Reading antibody variants against FeoA

The target is the iron transporter FeoA from Bacillales: MILTDIHAGQKARITNTNMMSELVQRRLLDFGIMEGTLIKIKRILPLGGPIAIEAEGQLIGIRRCDAKMMRVEIV

The starting antibody Fv, with its heavy (HC) and light (LC) chains each numbered sequentially, is: VH: QVQLVQSGAEVKKPGASVKVSCKASGYDIGFGLMHWVRQAPGQGLEWMGYINPVLRRTKYNEKFRGKATMTSDTSASTAYMELSSLRSDDTAVYYCARDDFTGDSLAYWGQGTTVTVSS VL: DIVMTQSPSTLSASVGDRVTITCKASQDIKDALAWYQQKPGKAPKLLISDADSLESGVPSRFSGSGSGTEFTLTISSLQPDDFATYFCQQYHSYPYTFGQGTKLEIK

Here is the predicted structure of the unmutated complex.
Amino acid sequence: MILTDIHAGQKARITNTNMMSELVQRRLLDFGIMEGTLIKIKRILPLGGPIAIEAEGQLIGIRRCDAKMMRVEIV
Amino acid sequence: QVQLVQSGAEVKKPGASVKVSCKASGYDIGFGLMHWVRQAPGQGLEWMGYINPVLRRTKYNEKFRGKATMTSDTSASTAYMELSSLRSDDTAVYYCARDDFTGDSLAYWGQGTTVTVSS
Amino acid sequence: DIVMTQSPSTLSASVGDRVTITCKASQDIKDALAWYQQKPGKAPKLLISDADSLESGVPSRFSGSGSGTEFTLTISSLQPDDFATYFCQQYHSYPYTFGQGTKLEIK
Repeated sequence: MILTDIHAGQKARITNTNMMSELVQRRLLDFGIMEGTLIKIKRILPLGGPIAIEAEGQLIGIRRCDAKMMRVEIV
Repeated sequence: QVQLVQSGAEVKKPGASVKVSCKASGYDIGFGLMHWVRQAPGQGLEWMGYINPVLRRTKYNEKFRGKATMTSDTSASTAYMELSSLRSDDTAVYYCARDDFTGDSLAYWGQGTTVTVSS
Repeated sequence: DIVMTQSPSTLSASVGDRVTITCKASQDIKDALAWYQQKPGKAPKLLISDADSLESGVPSRFSGSGSGTEFTLTISSLQPDDFATYFCQQYHSYPYTFGQGTKLEIK
């Protein structure tokens, strides 16, 4: 599954980030977020807005274009 | 709307230390990374490093390793930068700037803190 | 470290002019380039990210272009509010680095 398949309130595990740009992958690592990280979808902002997730005790917004490149599995 | 409010101007003597604070307010989606940038009088901008306030992890520009120490207090929504062993060439404006993951660069800046080091 | 070199260092222009500021990176930074405006006594303001993406609330007379090692900021019709210093900044690799700045002055 990709992150955009997940609904608000659901929990998932990141399974693959290799399709994301090198810059986005580096920035995820700056936030301590990588393959195997558990995430919770907090909010899906309307009209193509970012997806707010909680990961590693942090609340971040992920743009839809980046979220489409993040593979996850529901846990 | 995000606001970053920094502590007031400081005048210090060589050899002293100074601790600049940066308080964040208006956050809806977390703390992000807090970056520090300096600007010497009449000069350009120089990146000093960042702190991840939640994980309390830092990355320093090697130029400032040992000079700057970045810390945070998440309960107070505040980041700190301490400069040690001050010299006259540490005289500058010091900015905090927030990097949220959503933005690709530094969209939110504090007003700056002027640190003057004079003998 | 990636060196960012701006030209010109100072630019004198009149209201209504089209101005172009260039920024050259010492190595390939793809599109990881931002432009900032700074007025005296104020913090920098982000204008453009990703080389060409206009920040929300920035007037459409500002535009960015380029990729790799050469980038430009263009103001299509200069306004009184645009007299300031402009910086490019790469965020491709740590340490982040800024250009030395371009001061845009009224003629």

All structures and outcomes here come from computation, and none from experiment.

LC Y94 lies against target R26 and D30 and hydrogen-bonds to D30. If LC Y94N is made, would you expect a stronger or weaker binder?

Prediction: Weaker. The asparagine makes no lasting contact, and although HC K59 gains a salt bridge to target D30, HC F101 loses part of its packing. The shorter side chain probably cannot span the gap that tyrosine fills. The starting design remains the current lead.

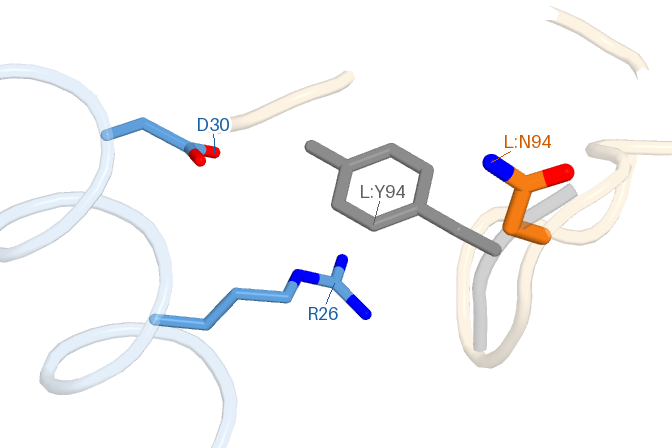
LC Y94N beside target R26 and D30, with the old side chain gray, the new one orange and target residues blue. The close-ups each come from a single predicted structure, whose polar contacts are dashed; the description keeps to bonds found in a majority of the models.

HC D100 only grazes target F31, while HC F101 nestles among target R27, L28, F31, I60 and I62. How does HC D100Y+F101L affect the predicted favorability of binding?

Prediction: It goes down sharply. The tyrosine stays peripheral, and the leucine merely brushes target R27 and G61. Leucine may be a poor substitute for a flat ring here, though either change could contribute.

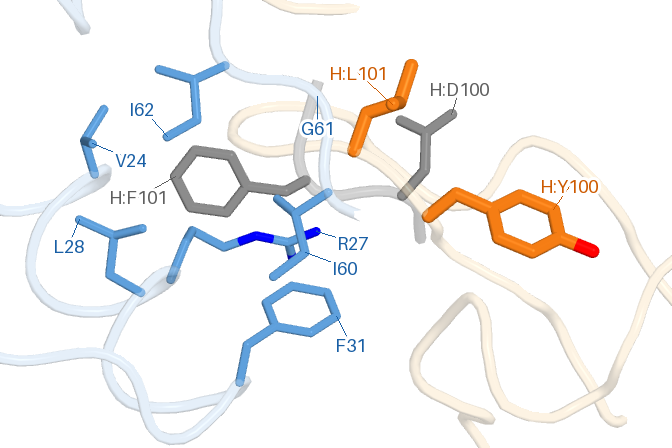
HC D100Y+F101L with target R27, L28, F31, I60 and I62.

HC N52 hydrogen-bonds to target Q58 and the backbone of target D30. What's the binding verdict on HC N52K?

Prediction: Unfavorable, with much weaker binding. The variant has no reliable modelled placement, so its contacts are unknown. A long, charged lysine plausibly cannot reproduce the close hydrogen bonds of a compact amide.

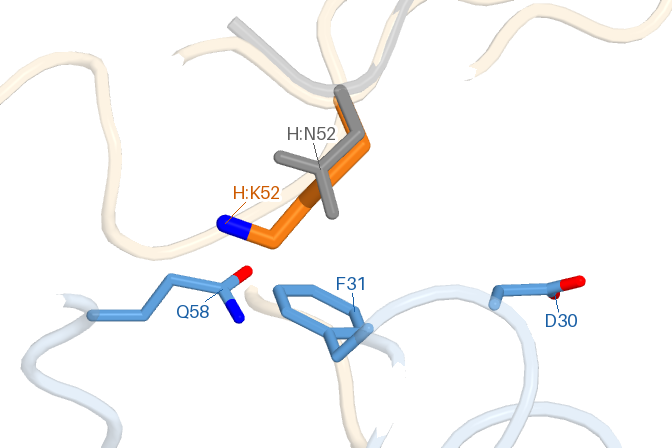
HC N52K laid onto the earlier design's pose, near target D30, F31 and Q58.

Besides its largely nonpolar contacts, HC F101 makes a backbone hydrogen bond to target R27. Would you expect HC F101H to give a stronger or weaker binder?

Prediction: Stronger, and this variant becomes the current lead. Histidine keeps the backbone bond but gives up the packing. HC L55 now meets target F31 and Q58, and HC T102 meets target R63, while other contacts lapse, including the salt bridge from HC D104 to target R63. The contacts do not clearly explain the gain.

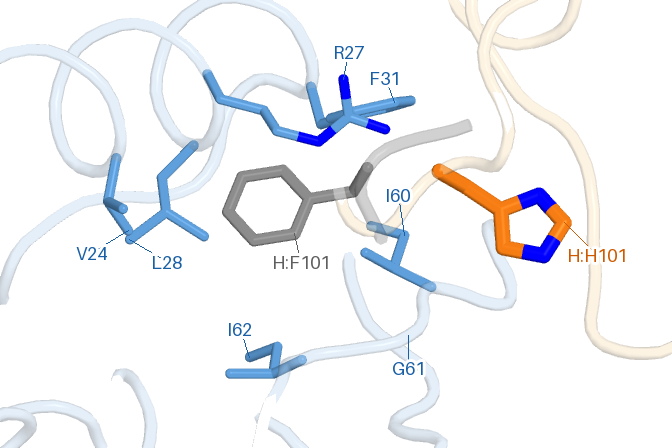
HC F101H among target R27, L28, F31, I60 and I62.

HC G30 skims target L59, and LC Y91 rests on target L23 while its backbone bonds to target R26. What happens to the predicted favorability of binding with HC G30I + LC Y91R?

Prediction: It falls steeply, and no dependable pose emerges. Arginine may be repelled by target R26, or isoleucine may crowd a spot suited to glycine, but their effects cannot be separated.

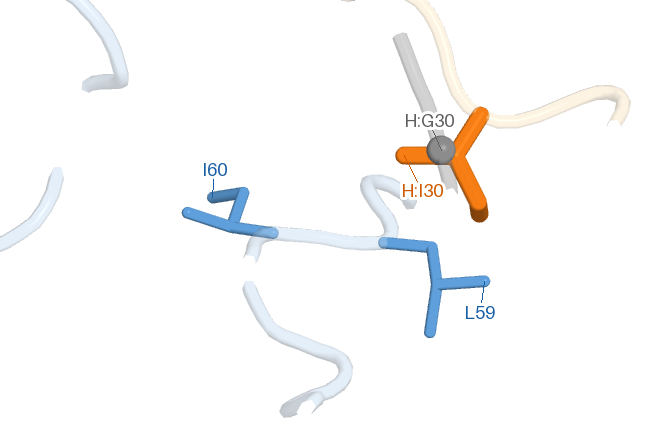
HC G30I laid onto the earlier design's pose, near target L59 and I60.

HC D99 forms a salt bridge with target R27. What's the verdict on HC D99E?

Prediction: Unfavorable, with far weaker binding. The salt bridge survives, but the pose shifts, taking HC L33 off target D30 and bringing HC R57 near the like-charged target R26. The extra methylene may preserve the charge pair at the expense of the surrounding fit.

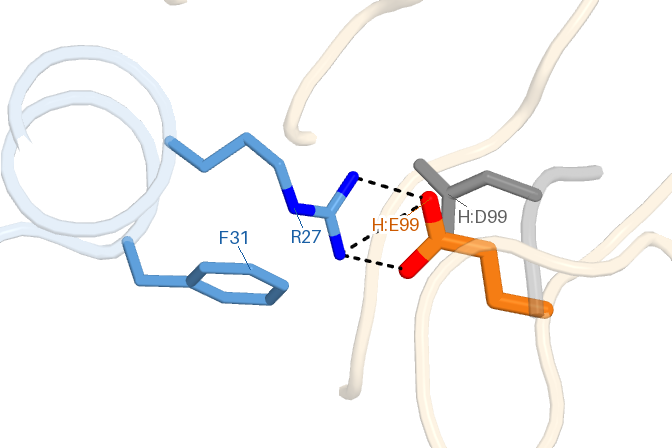
HC D99E with target R27 and F31.

HC D99W replaces that same partner of target R27 with a large aromatic group. Would you expect stronger or weaker binding?

Prediction: Much weaker. Tryptophan leans on target F31, but the salt bridge disappears and HC L55 loses its hold on target F31 and Q58. Taken with the glutamate result, this suggests that the position favors a short side chain.

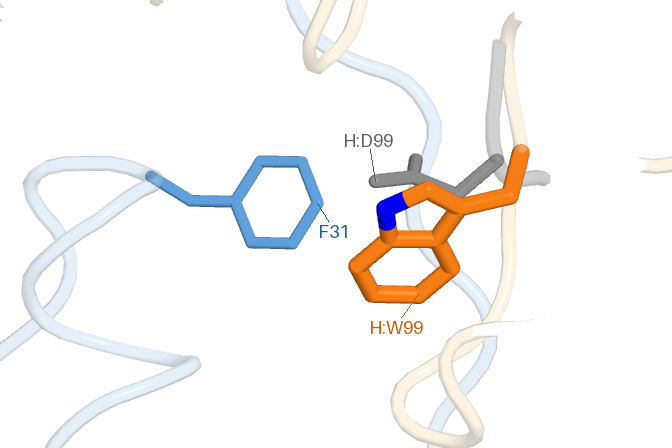
HC D99W near target F31, with the old binder laid onto the new pose.

HC G103 hydrogen-bonds through its backbone to target R27. How is the predicted favorability of binding affected by HC G103D?

Prediction: It goes down. Aspartate keeps that bond and adds a salt bridge to target R63, so the contacts do not account for the loss. Perhaps the loop needs a backbone shape that glycine adopts more easily.

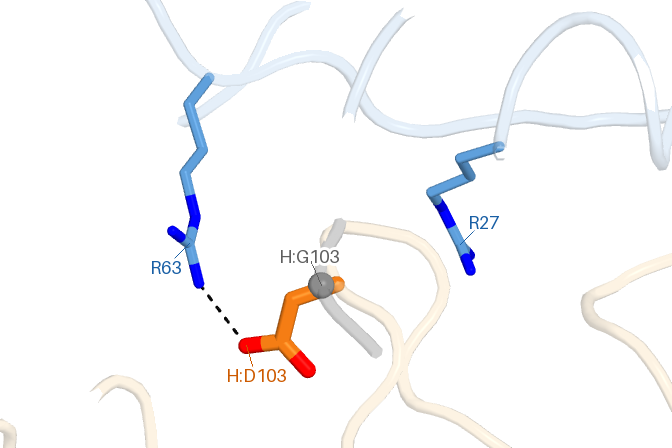
HC G103D with target R27 and R63.

HC T102 sits against target P50, G61 and R63. What's the binding verdict on HC T102D?

Prediction: Favorable, with stronger binding. Aspartate leaves target P50 but stays against G61 and R63, gaining a salt bridge and a backbone hydrogen bond to that arginine. Complementary charge is a likely reason. The current lead now carries HC F101H+T102D.

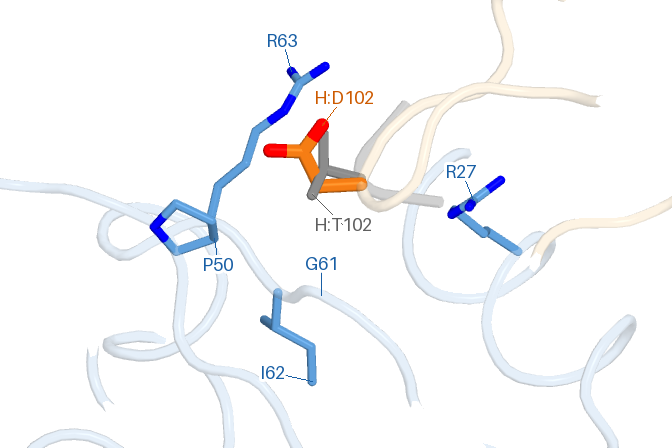
HC T102D with target P50, G61 and R63.

In the current lead, HC H101 shares a backbone-to-backbone hydrogen bond with target G61, and HC D104 forms a salt bridge with target R27. Would you expect HC H101F+D104Y to bind more strongly or more weakly?

Prediction: More strongly. Phenylalanine keeps the bond to target G61, adds a backbone bond to target R27, and settles against target P50, A52 and L59 through G61. Tyrosine trades the salt bridge for packing against target L23 and R27. Broader nonpolar contact may explain the gain, though neither change can be credited alone. Both enter the current lead.

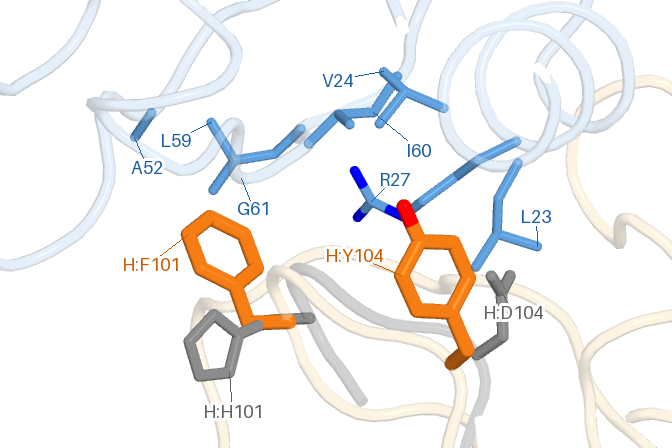
HC H101F+D104Y with target L23, R27, A52, L59, I60 and G61.

HC D102 now touches target P50, G61 and R63, with a backbone hydrogen bond to R63. How does predicted favorability respond to HC D102T?

Prediction: It drops. Threonine touches the same residues but lacks the hydrogen bond. The current lead shows no steady salt bridge here, yet a negative charge near target R63 probably still helps.

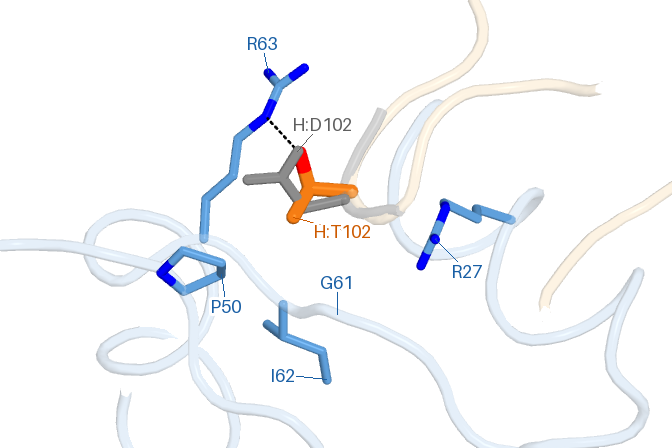
HC D102T with target P50, G61 and R63.

HC N52 bonds to target Q58 and the D30 backbone, while LC Y94 contacts target R26 and bonds to D30. What's the verdict on HC N52I + LC Y94Q?

Prediction: Unfavorable, with much weaker binding and no trustworthy pose. Both changes replace hydrogen-bond partners of target D30, which may undo an anchor of the interface. Their separate shares are unknown.

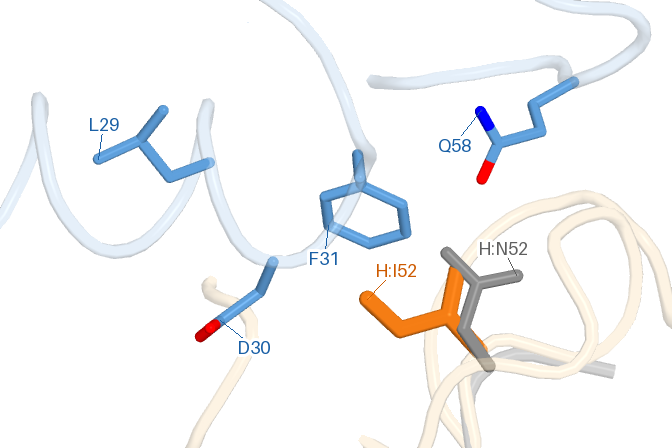
HC N52I laid onto the earlier design's pose, near target D30, F31 and Q58.

HC L33 presses against target D30 and F31, and LC Y94 against target R26 and D30. With HC L33V + LC Y94R, would you expect a stronger or weaker binder?

Prediction: Far weaker. Valine reaches only target F31, and arginine forms a salt bridge with target D30 but lacks the tyrosine's packing. HC D102 also loses its backbone bond to target R63. A new charge pair apparently cannot repay the fit lost across the two changes.

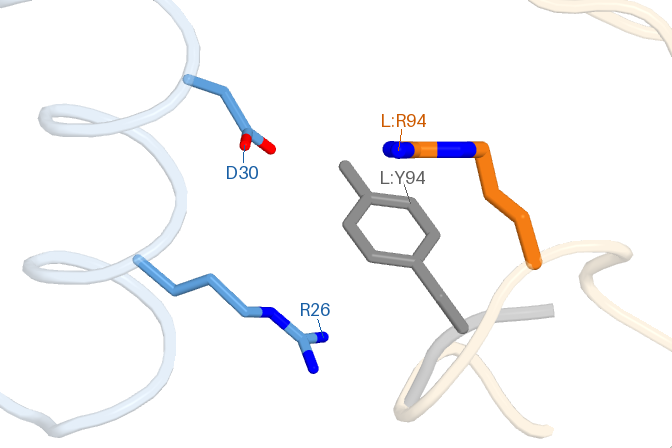
LC Y94R with target R26 and D30.

HC L55 rests on target F31 and Q58, and HC D102 on target P50, G61 and R63. What does HC L55W+D102Y do to the predicted favorability of binding?

Prediction: It goes down greatly. Tryptophan meets target E56 instead, while tyrosine contacts target L45, P50 and G61 but loses R63. New bonds from the HC loop to target R27 do not compensate. Either bulky ring may be too large to keep the original partners.

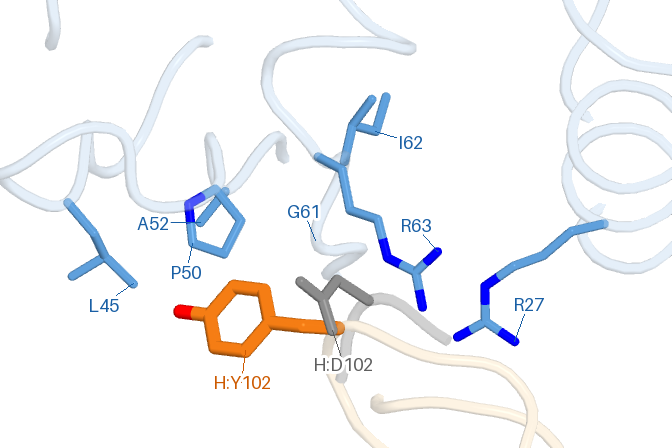
HC D102Y with target L45, P50, G61 and R63.

HC D102 still has its backbone bond to target R63, whereas LC D52 has no persistent target contact. What's the binding verdict on HC D102T + LC D52S?

Prediction: Unfavorable, with weaker binding. Threonine again loses the bond and serine stays out of contact, though HC Y104 additionally reaches target V24. Since HC D102T also loses ground alone, it is the likelier cause.

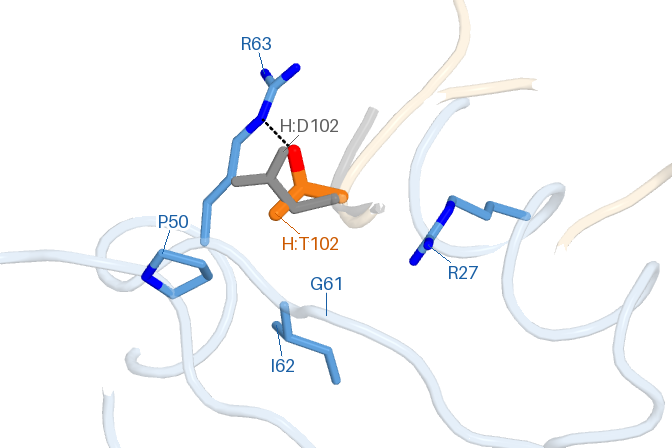
HC D102T beside target P50, G61 and R63.

The best design overall differs from the start by HC T102D+D104Y, with phenylalanine restored at HC 101, and is predicted to bind far better: VH: QVQLVQSGAEVKKPGASVKVSCKASGYDIGFGLMHWVRQAPGQGLEWMGYINPVLRRTKYNEKFRGKATMTSDTSASTAYMELSSLRSDDTAVYYCARDDFDGYSLAYWGQGTTVTVSS VL: DIVMTQSPSTLSASVGDRVTITCKASQDIKDALAWYQQKPGKAPKLLISDADSLESGVPSRFSGSGSGTEFTLTISSLQPDDFATYFCQQYHSYPYTFGQGTKLEIK

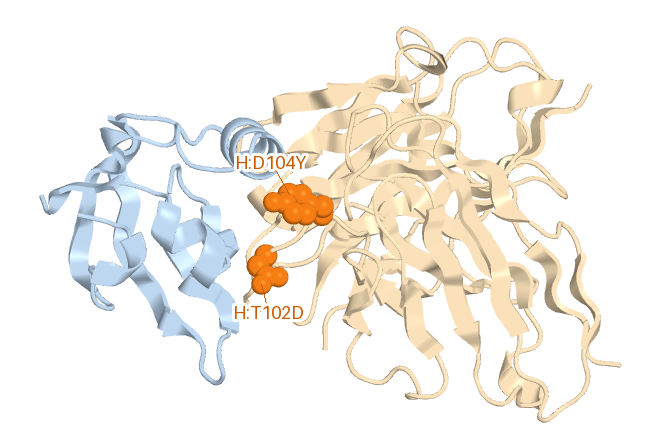
The final complex, with the target pale blue, the binder pale orange and side chains that differ from the start as orange spheres.

The predictions favor a binder that surrounds target D30 and F31, with hydrogen bonds from HC Y50, HC N52 and LC Y94 and nonpolar contact from HC L33 and L55. Nearby, target R26 bonds to LC Y96 and the backbones of LC Y91 and H92. In the third HC loop, they favor a short acid at 99, a flat ring at 101 (histidine or phenylalanine, depending on its neighbors) and glycine at 103. Aspartate at HC 102 joins LC D50 beside target R63, and tyrosine at HC 104, tested together with HC F101, covers target L23 and R27.

The predictions argue against enlarging HC 99 or 103 and against replacing HC N52 or LC Y94. Keeping or adding a salt bridge is not enough in these models, because the charged side chain must also fit its surroundings.